Binding a nanobody to an Agrobacterium multi-ubiquitin domain-containing protein

This site on a multi-ubiquitin domain-containing protein from Agrobacterium combines nonpolar helical surface, strands and loops bearing charged groups. A binder must cover the greasy parts while compensating polar groups for the water it displaces. All structures and binding effects here are computed and would need testing by experiment.

Target sequence, possibly a single domain: MEIIDVNRNGQSPDGETYDQVAAPYPVEMGYMVNVAVKLRYPNGKLRNGNKVMITPKGMEFFQREMPLSIRNTTGGAQ

Starting nanobody: QVQLQESGGGLVQPGGSLRLSCAASGTGVSLFGMGWYRQAPGKERELVASIFGRRGTDYAESVEGRFTISRDNVKNTLYLQMNSLKPEDTAMYYCRDVFTGSWGQGTQVTVSS

Numbering is sequential along each chain, with no antibody scheme. Initially, the binder's CDR3 lies against target Phe61 and Phe62, its framework against target Met66, and its CDR2 reaches target Asp14 and Glu16. Each variant is made from, and compared with, the best design so far, called the working design.

1. R54S and T57R in CDR2, with F99L in CDR3, greatly improve predicted binding. Arg54 paired with target Asp14; Ser54 instead hydrogen-bonds to the backbone of target Val52, and the two main chains bond as well. Arg57 adds a salt bridge to target Glu16 where threonine had no steady partner. Leu99 covers less than phenylalanine but retains target Pro26, Tyr31, Phe61 and Phe62. The pose shifts, and credit cannot be divided. All three mutations enter the working design.

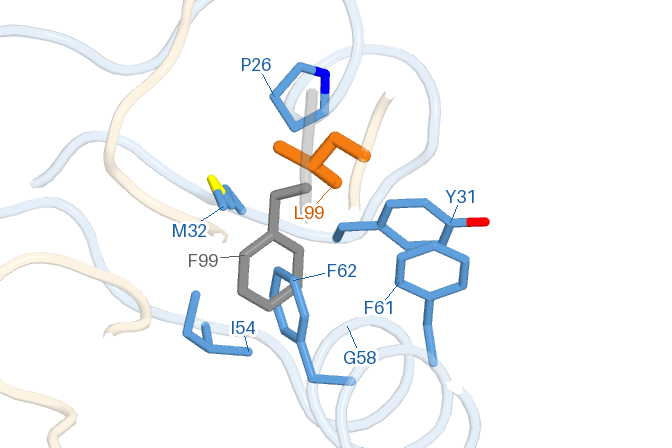
F99L near target Pro26, Tyr31, Phe61 and Phe62, with the old side chain gray, the new one orange and target residues blue. These views use one predicted model apiece and draw its polar contacts as dashes; a bond that most other predictions lack is treated as absent in the text.

2. Combining G33R in CDR1 with S54T is predicted to be very harmful. Binder Gly33 only grazed target Met32 and Phe62, while Ser54 lay against the target strand. Added bulk at either place may obstruct the approach, but the variant yields no reliable complex to inspect.

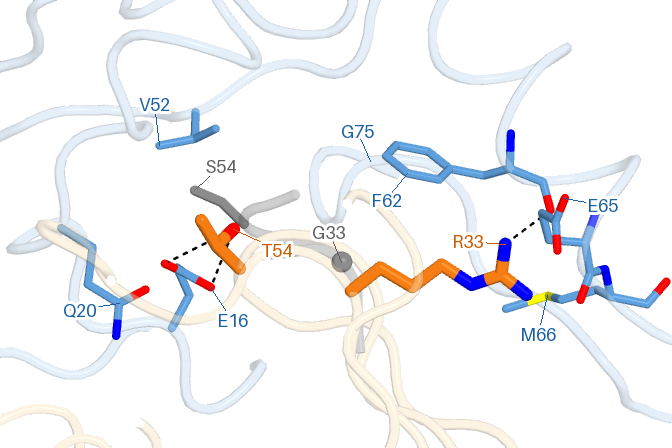
S54T and G33R with target Glu16, Val52 and Phe62.

3. With F32D in CDR1 and F52Y in CDR2, predicted binding is improved. Asp32 gives up phenylalanine's packing on target Gln20 and Val52 but hydrogen-bonds to the backbone of target Ala23, a plausible partner for a short carboxylate. Tyr52 keeps the previous ring's contacts with target Ile54, Met59 and Phe62. Framework Asn73 also gains a hydrogen bond to target Gln20. Both mutations are carried forward.

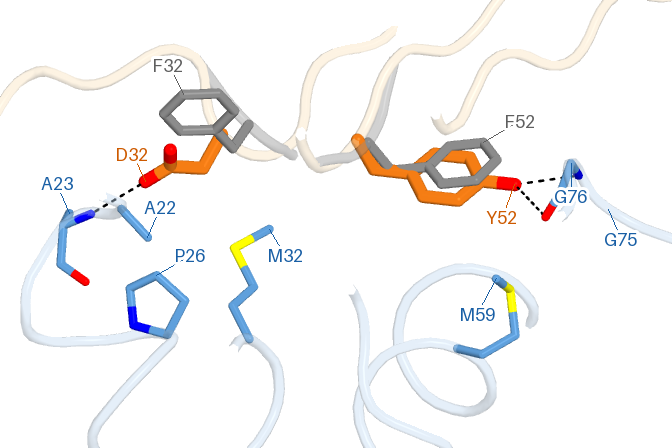
F32D and F52Y with target Ala22, Ala23, Met32 and Met59.

4. S30I in CDR1, with S50K and R57K in CDR2, sharply reduces predicted binding. Binder Ser30 brushed target Ala23, Ser50 rested on target Met66, and Arg57 paired with target Glu16. Lysine beside a nonpolar methionine could be costly, although no dependable pose emerges to show the cause.

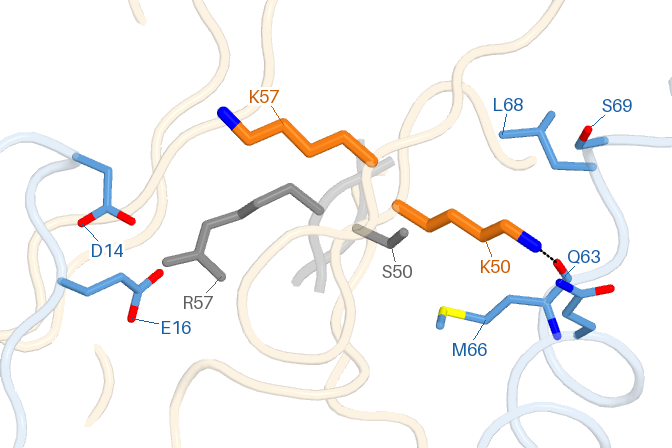
S50K and R57K with target Glu16, Met66 and Leu68.

5. The CDR2 pair R55K and D58G is predicted to be harmful. Binder Arg55 had a salt bridge to target Glu2 and a hydrogen bond to target Tyr18, despite lying near the positive target Lys51. Lys55 pairs with target Asp14 instead, and Gly58 largely surrenders aspartate's packing on target Leu68. The new ion pair apparently does not cover these losses.

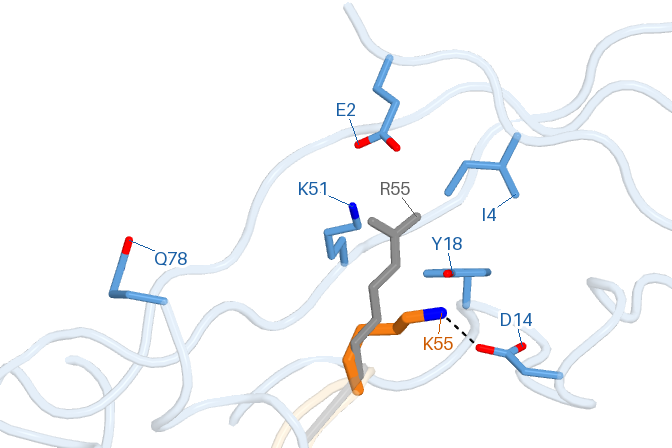
R55K with target Glu2, Asp14, Tyr18 and Lys51.

6. Predicted binding is much reduced by D32E and R57F. The longer Glu32 reaches target Pro26 but loses aspartate's bond to the target Ala23 backbone. Phe57 cannot replace the salt bridge to target Glu16 and finds no lasting contact. Binder Ser54 also loses its main-chain bond to target Val52, so the damage extends beyond the mutated positions.

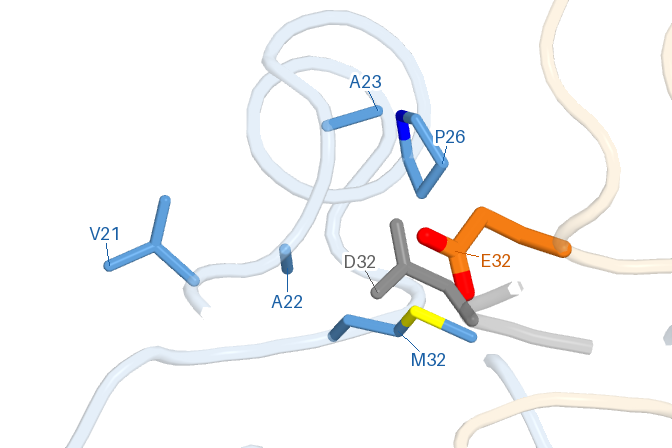
D32E with target Ala22, Ala23, Pro26 and Met32.

7. Y52F, S54R and R55V together are predicted to be strongly harmful. Phe52 retains tyrosine's packing and adds target Met66. Arg54 trades serine's strand hydrogen bonds for a salt bridge to target Glu16, while Val55 loses arginine's polar partners. The pose shifts, and binder Arg57 and Arg71 both lose Glu16, suggesting that the added arginine displaces existing ion pairs.

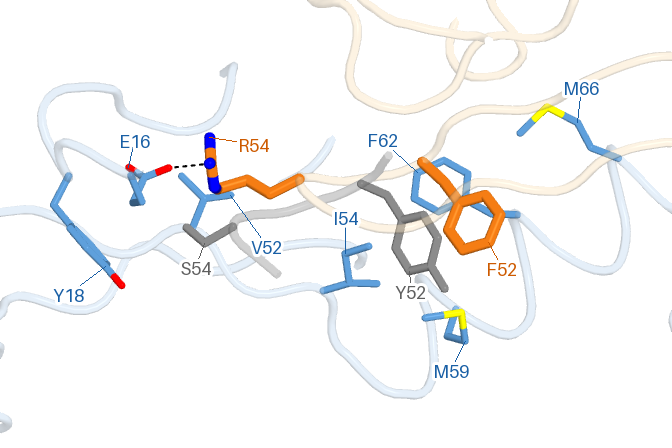
S54R and Y52F with target Glu16, Val52, Ile54 and Phe62.

8. S50T with R55M leaves predicted binding greatly reduced. Thr50 rests on target Met66 as serine did. Met55 lies against target Lys51 but cannot reproduce arginine's bonds to target Glu2 and Tyr18, and binder Asn73 loses its hydrogen bond to target Gln20. Removing the like charge near Lys51 appears insufficient here, though threonine may share the blame.

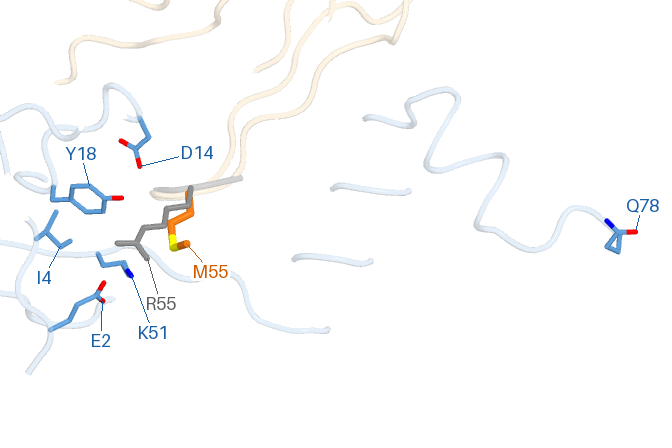
R55M with target Glu2, Tyr18 and Lys51.

9. For Y52R, D58M and L99V, the predicted effect is very harmful. Arg52 loses tyrosine's contact with target Met59, and Met58 loses aspartate's with target Leu68. The shorter Val99 no longer reaches target Tyr31, Phe61 or Phe62. The shifted pose brings new framework contacts, which seem a poor exchange for the lost nonpolar packing.

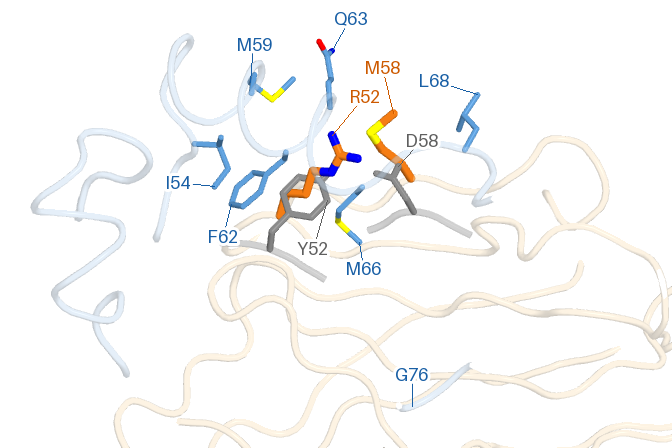
Y52R and D58M with target Ile54, Met59, Phe62 and Leu68.

10. D32L and G35I, both in CDR1, reduce predicted binding markedly. Leu32 adds packing on target Gln20 and Val52 but cannot hydrogen-bond to target Ala23. Ile35 presses on target Met66, which glycine scarcely reached. The pose shifts, parting binder Ser50 from Met66 and binder Leu47 from target Leu68, so the extra bulk may disturb the surrounding fit.

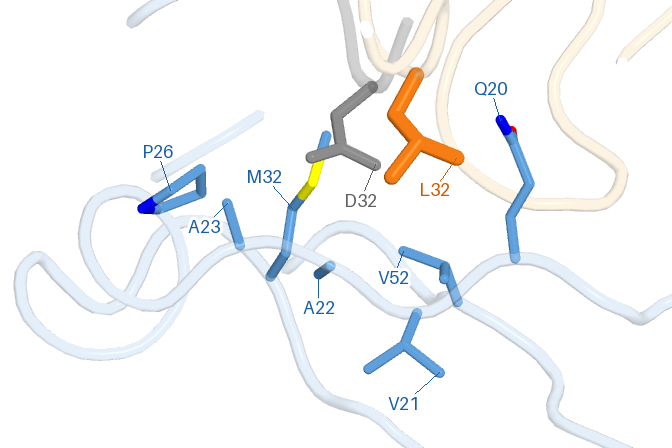
D32L with target Gln20, Ala22, Ala23 and Val52.

11. Introducing S54W and R57T is predicted to be severely harmful. Tryptophan replaces a small residue fitted against target Tyr18, Lys51 and Val52, and threonine removes the charge that paired with target Glu16. Crowding and a lost salt bridge are reasonable suspects, but the binder has no credible modelled placement.

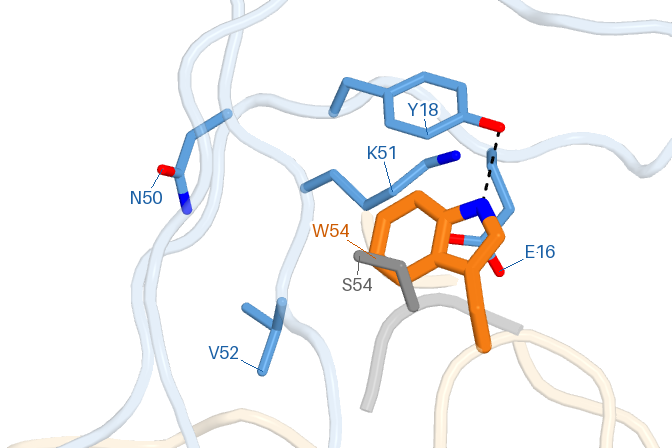
S54W with target Tyr18, Lys51 and Val52.

12. Under S54T and L99V, predicted binding is again much reduced. Thr54 preserves serine's hydrogen bonds to target Val52, while Val99 loses leucine's contacts with target Tyr31 and Phe61. Binder Arg55 switches from target Glu2 to Asp14, and binder Arg71 releases target Glu16. Keeping the strand bonds is therefore not enough, although neither mutation is tested alone.

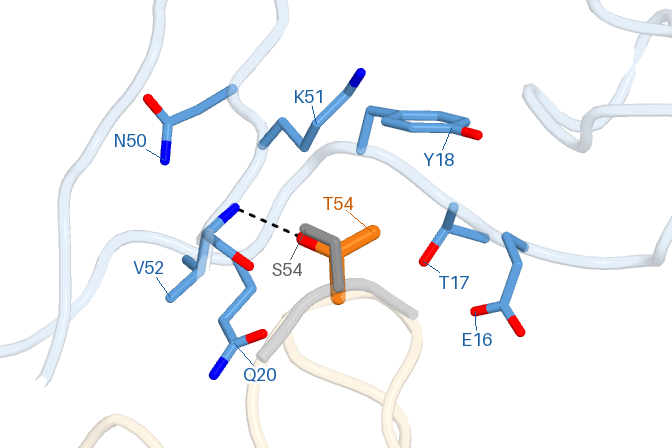
S54T with target Tyr18, Lys51 and Val52.

13. G53A and R55S, in CDR2, are predicted to be harmful. Ala53 packs against target Val52 and Met53, where glycine made only glancing contact with the strand. Ser55 merely skims target Asp14 and Tyr18, and is probably too short to take over arginine's polar bonds.

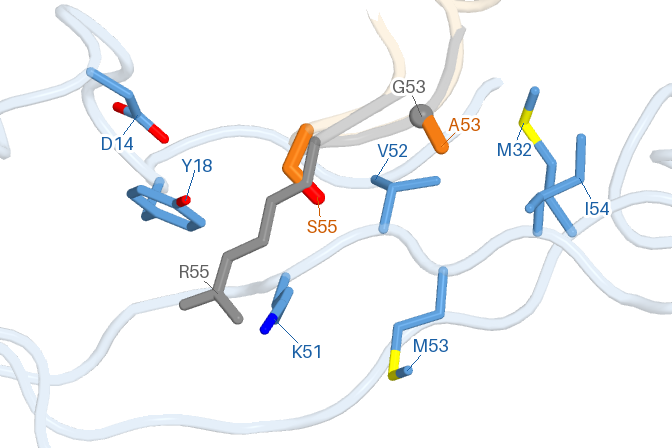
R55S and G53A with target Asp14, Tyr18, Val52 and Met53.

14. G35A with R55Q is predicted to be helpful. Gln55 gives up the salt bridge to target Glu2 but hydrogen-bonds to both target Tyr18 and Lys51, plausibly turning repulsion from the lysine into attraction. Ala35, like glycine, hardly meets target Met66. Framework Tyr37 and Arg45 gain hydrogen bonds to the backbone of target Pro67 and Ile70, respectively, while binder Arg96 loses its salt bridge to target Glu65. Either mutation could contribute, and both join the working design.

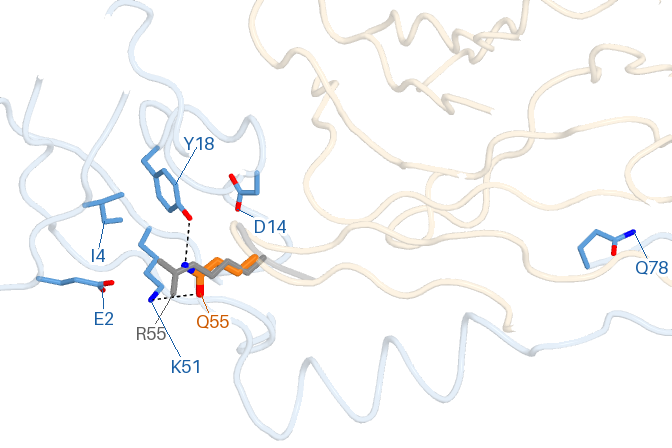
R55Q with target Glu2, Tyr18 and Lys51.

15. Making S30R, G33E and Y52R reduces predicted binding drastically. Binder Ser30 and Gly33 lay lightly against target Ala23 and Phe62, and Tyr52 covered target Ile54, Met59, Phe62 and Met66. Large charged groups probably suit this mostly nonpolar surface poorly, but no convincing pose is available to confirm it.

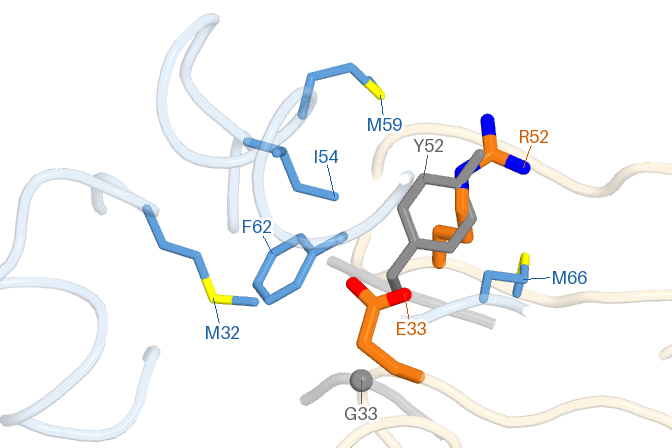
Y52R and G33E with target Ile54, Met59, Phe62 and Met66.

16. D32N with R57S is predicted to be harmful. Asn32 keeps aspartate's bond to target Ala23 and adds bonds to target Gln20 and Val21. Ser57 loses the salt bridge to target Glu16, and binder Gln55 loses its bonds to target Tyr18 and Lys51. The losses in CDR2 seem to outweigh the gains in CDR1.

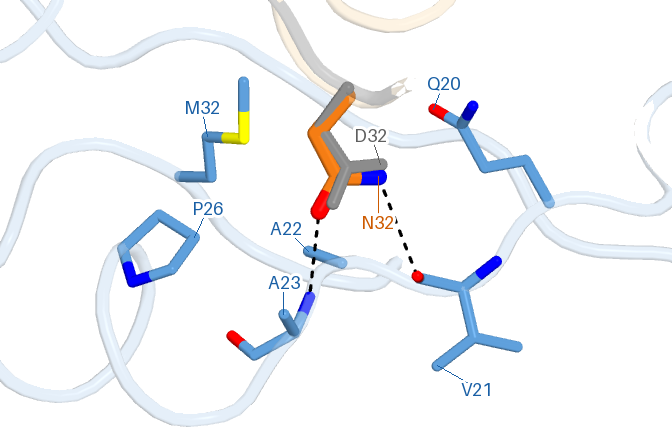
D32N with target Gln20, Val21 and Ala23.

Variant 14 is the best design overall, with a confidently modelled interface and predicted binding much improved over the start. It carries F32D, G35A, F52Y, R54S, R55Q, T57R and F99L.

Final nanobody: QVQLQESGGGLVQPGGSLRLSCAASGTGVSLDGMAWYRQAPGKERELVASIYGSQGRDYAESVEGRFTISRDNVKNTLYLQMNSLKPEDTAMYYCRDVLTGSWGQGTQVTVSS

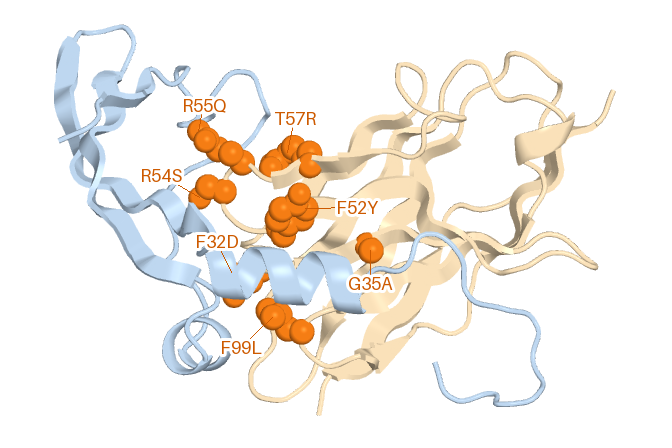
The final complex, with the target pale blue, the binder pale orange and side chains that differ from the start as orange spheres.

Because the mutations come in groups, preferences at single positions remain inferences. On the target's nonpolar face, the predictions favor an aromatic residue at binder position 52, over target Ile54, Met59 and Phe62, and leucine at 99, long enough to reach target Tyr31 and Phe61. Binder Val98 and the framework extend this coverage across target Met66, Leu68 and Ile70.

On the polar side, they favor a small serine at binder position 54 against the target Val52 backbone, a long neutral amide at 55 for target Tyr18 and Lys51, and arginine at 57, joining binder Arg71 at target Glu16. Position 32 appears to suit a short hydrogen-bond acceptor facing the target Ala23 backbone.

The predictions argue against bulk at binder positions 33, 35 and 54, charge at 50 or 52, nonpolar residues at 55, loss of arginine at 57, and shortening Leu99 to valine.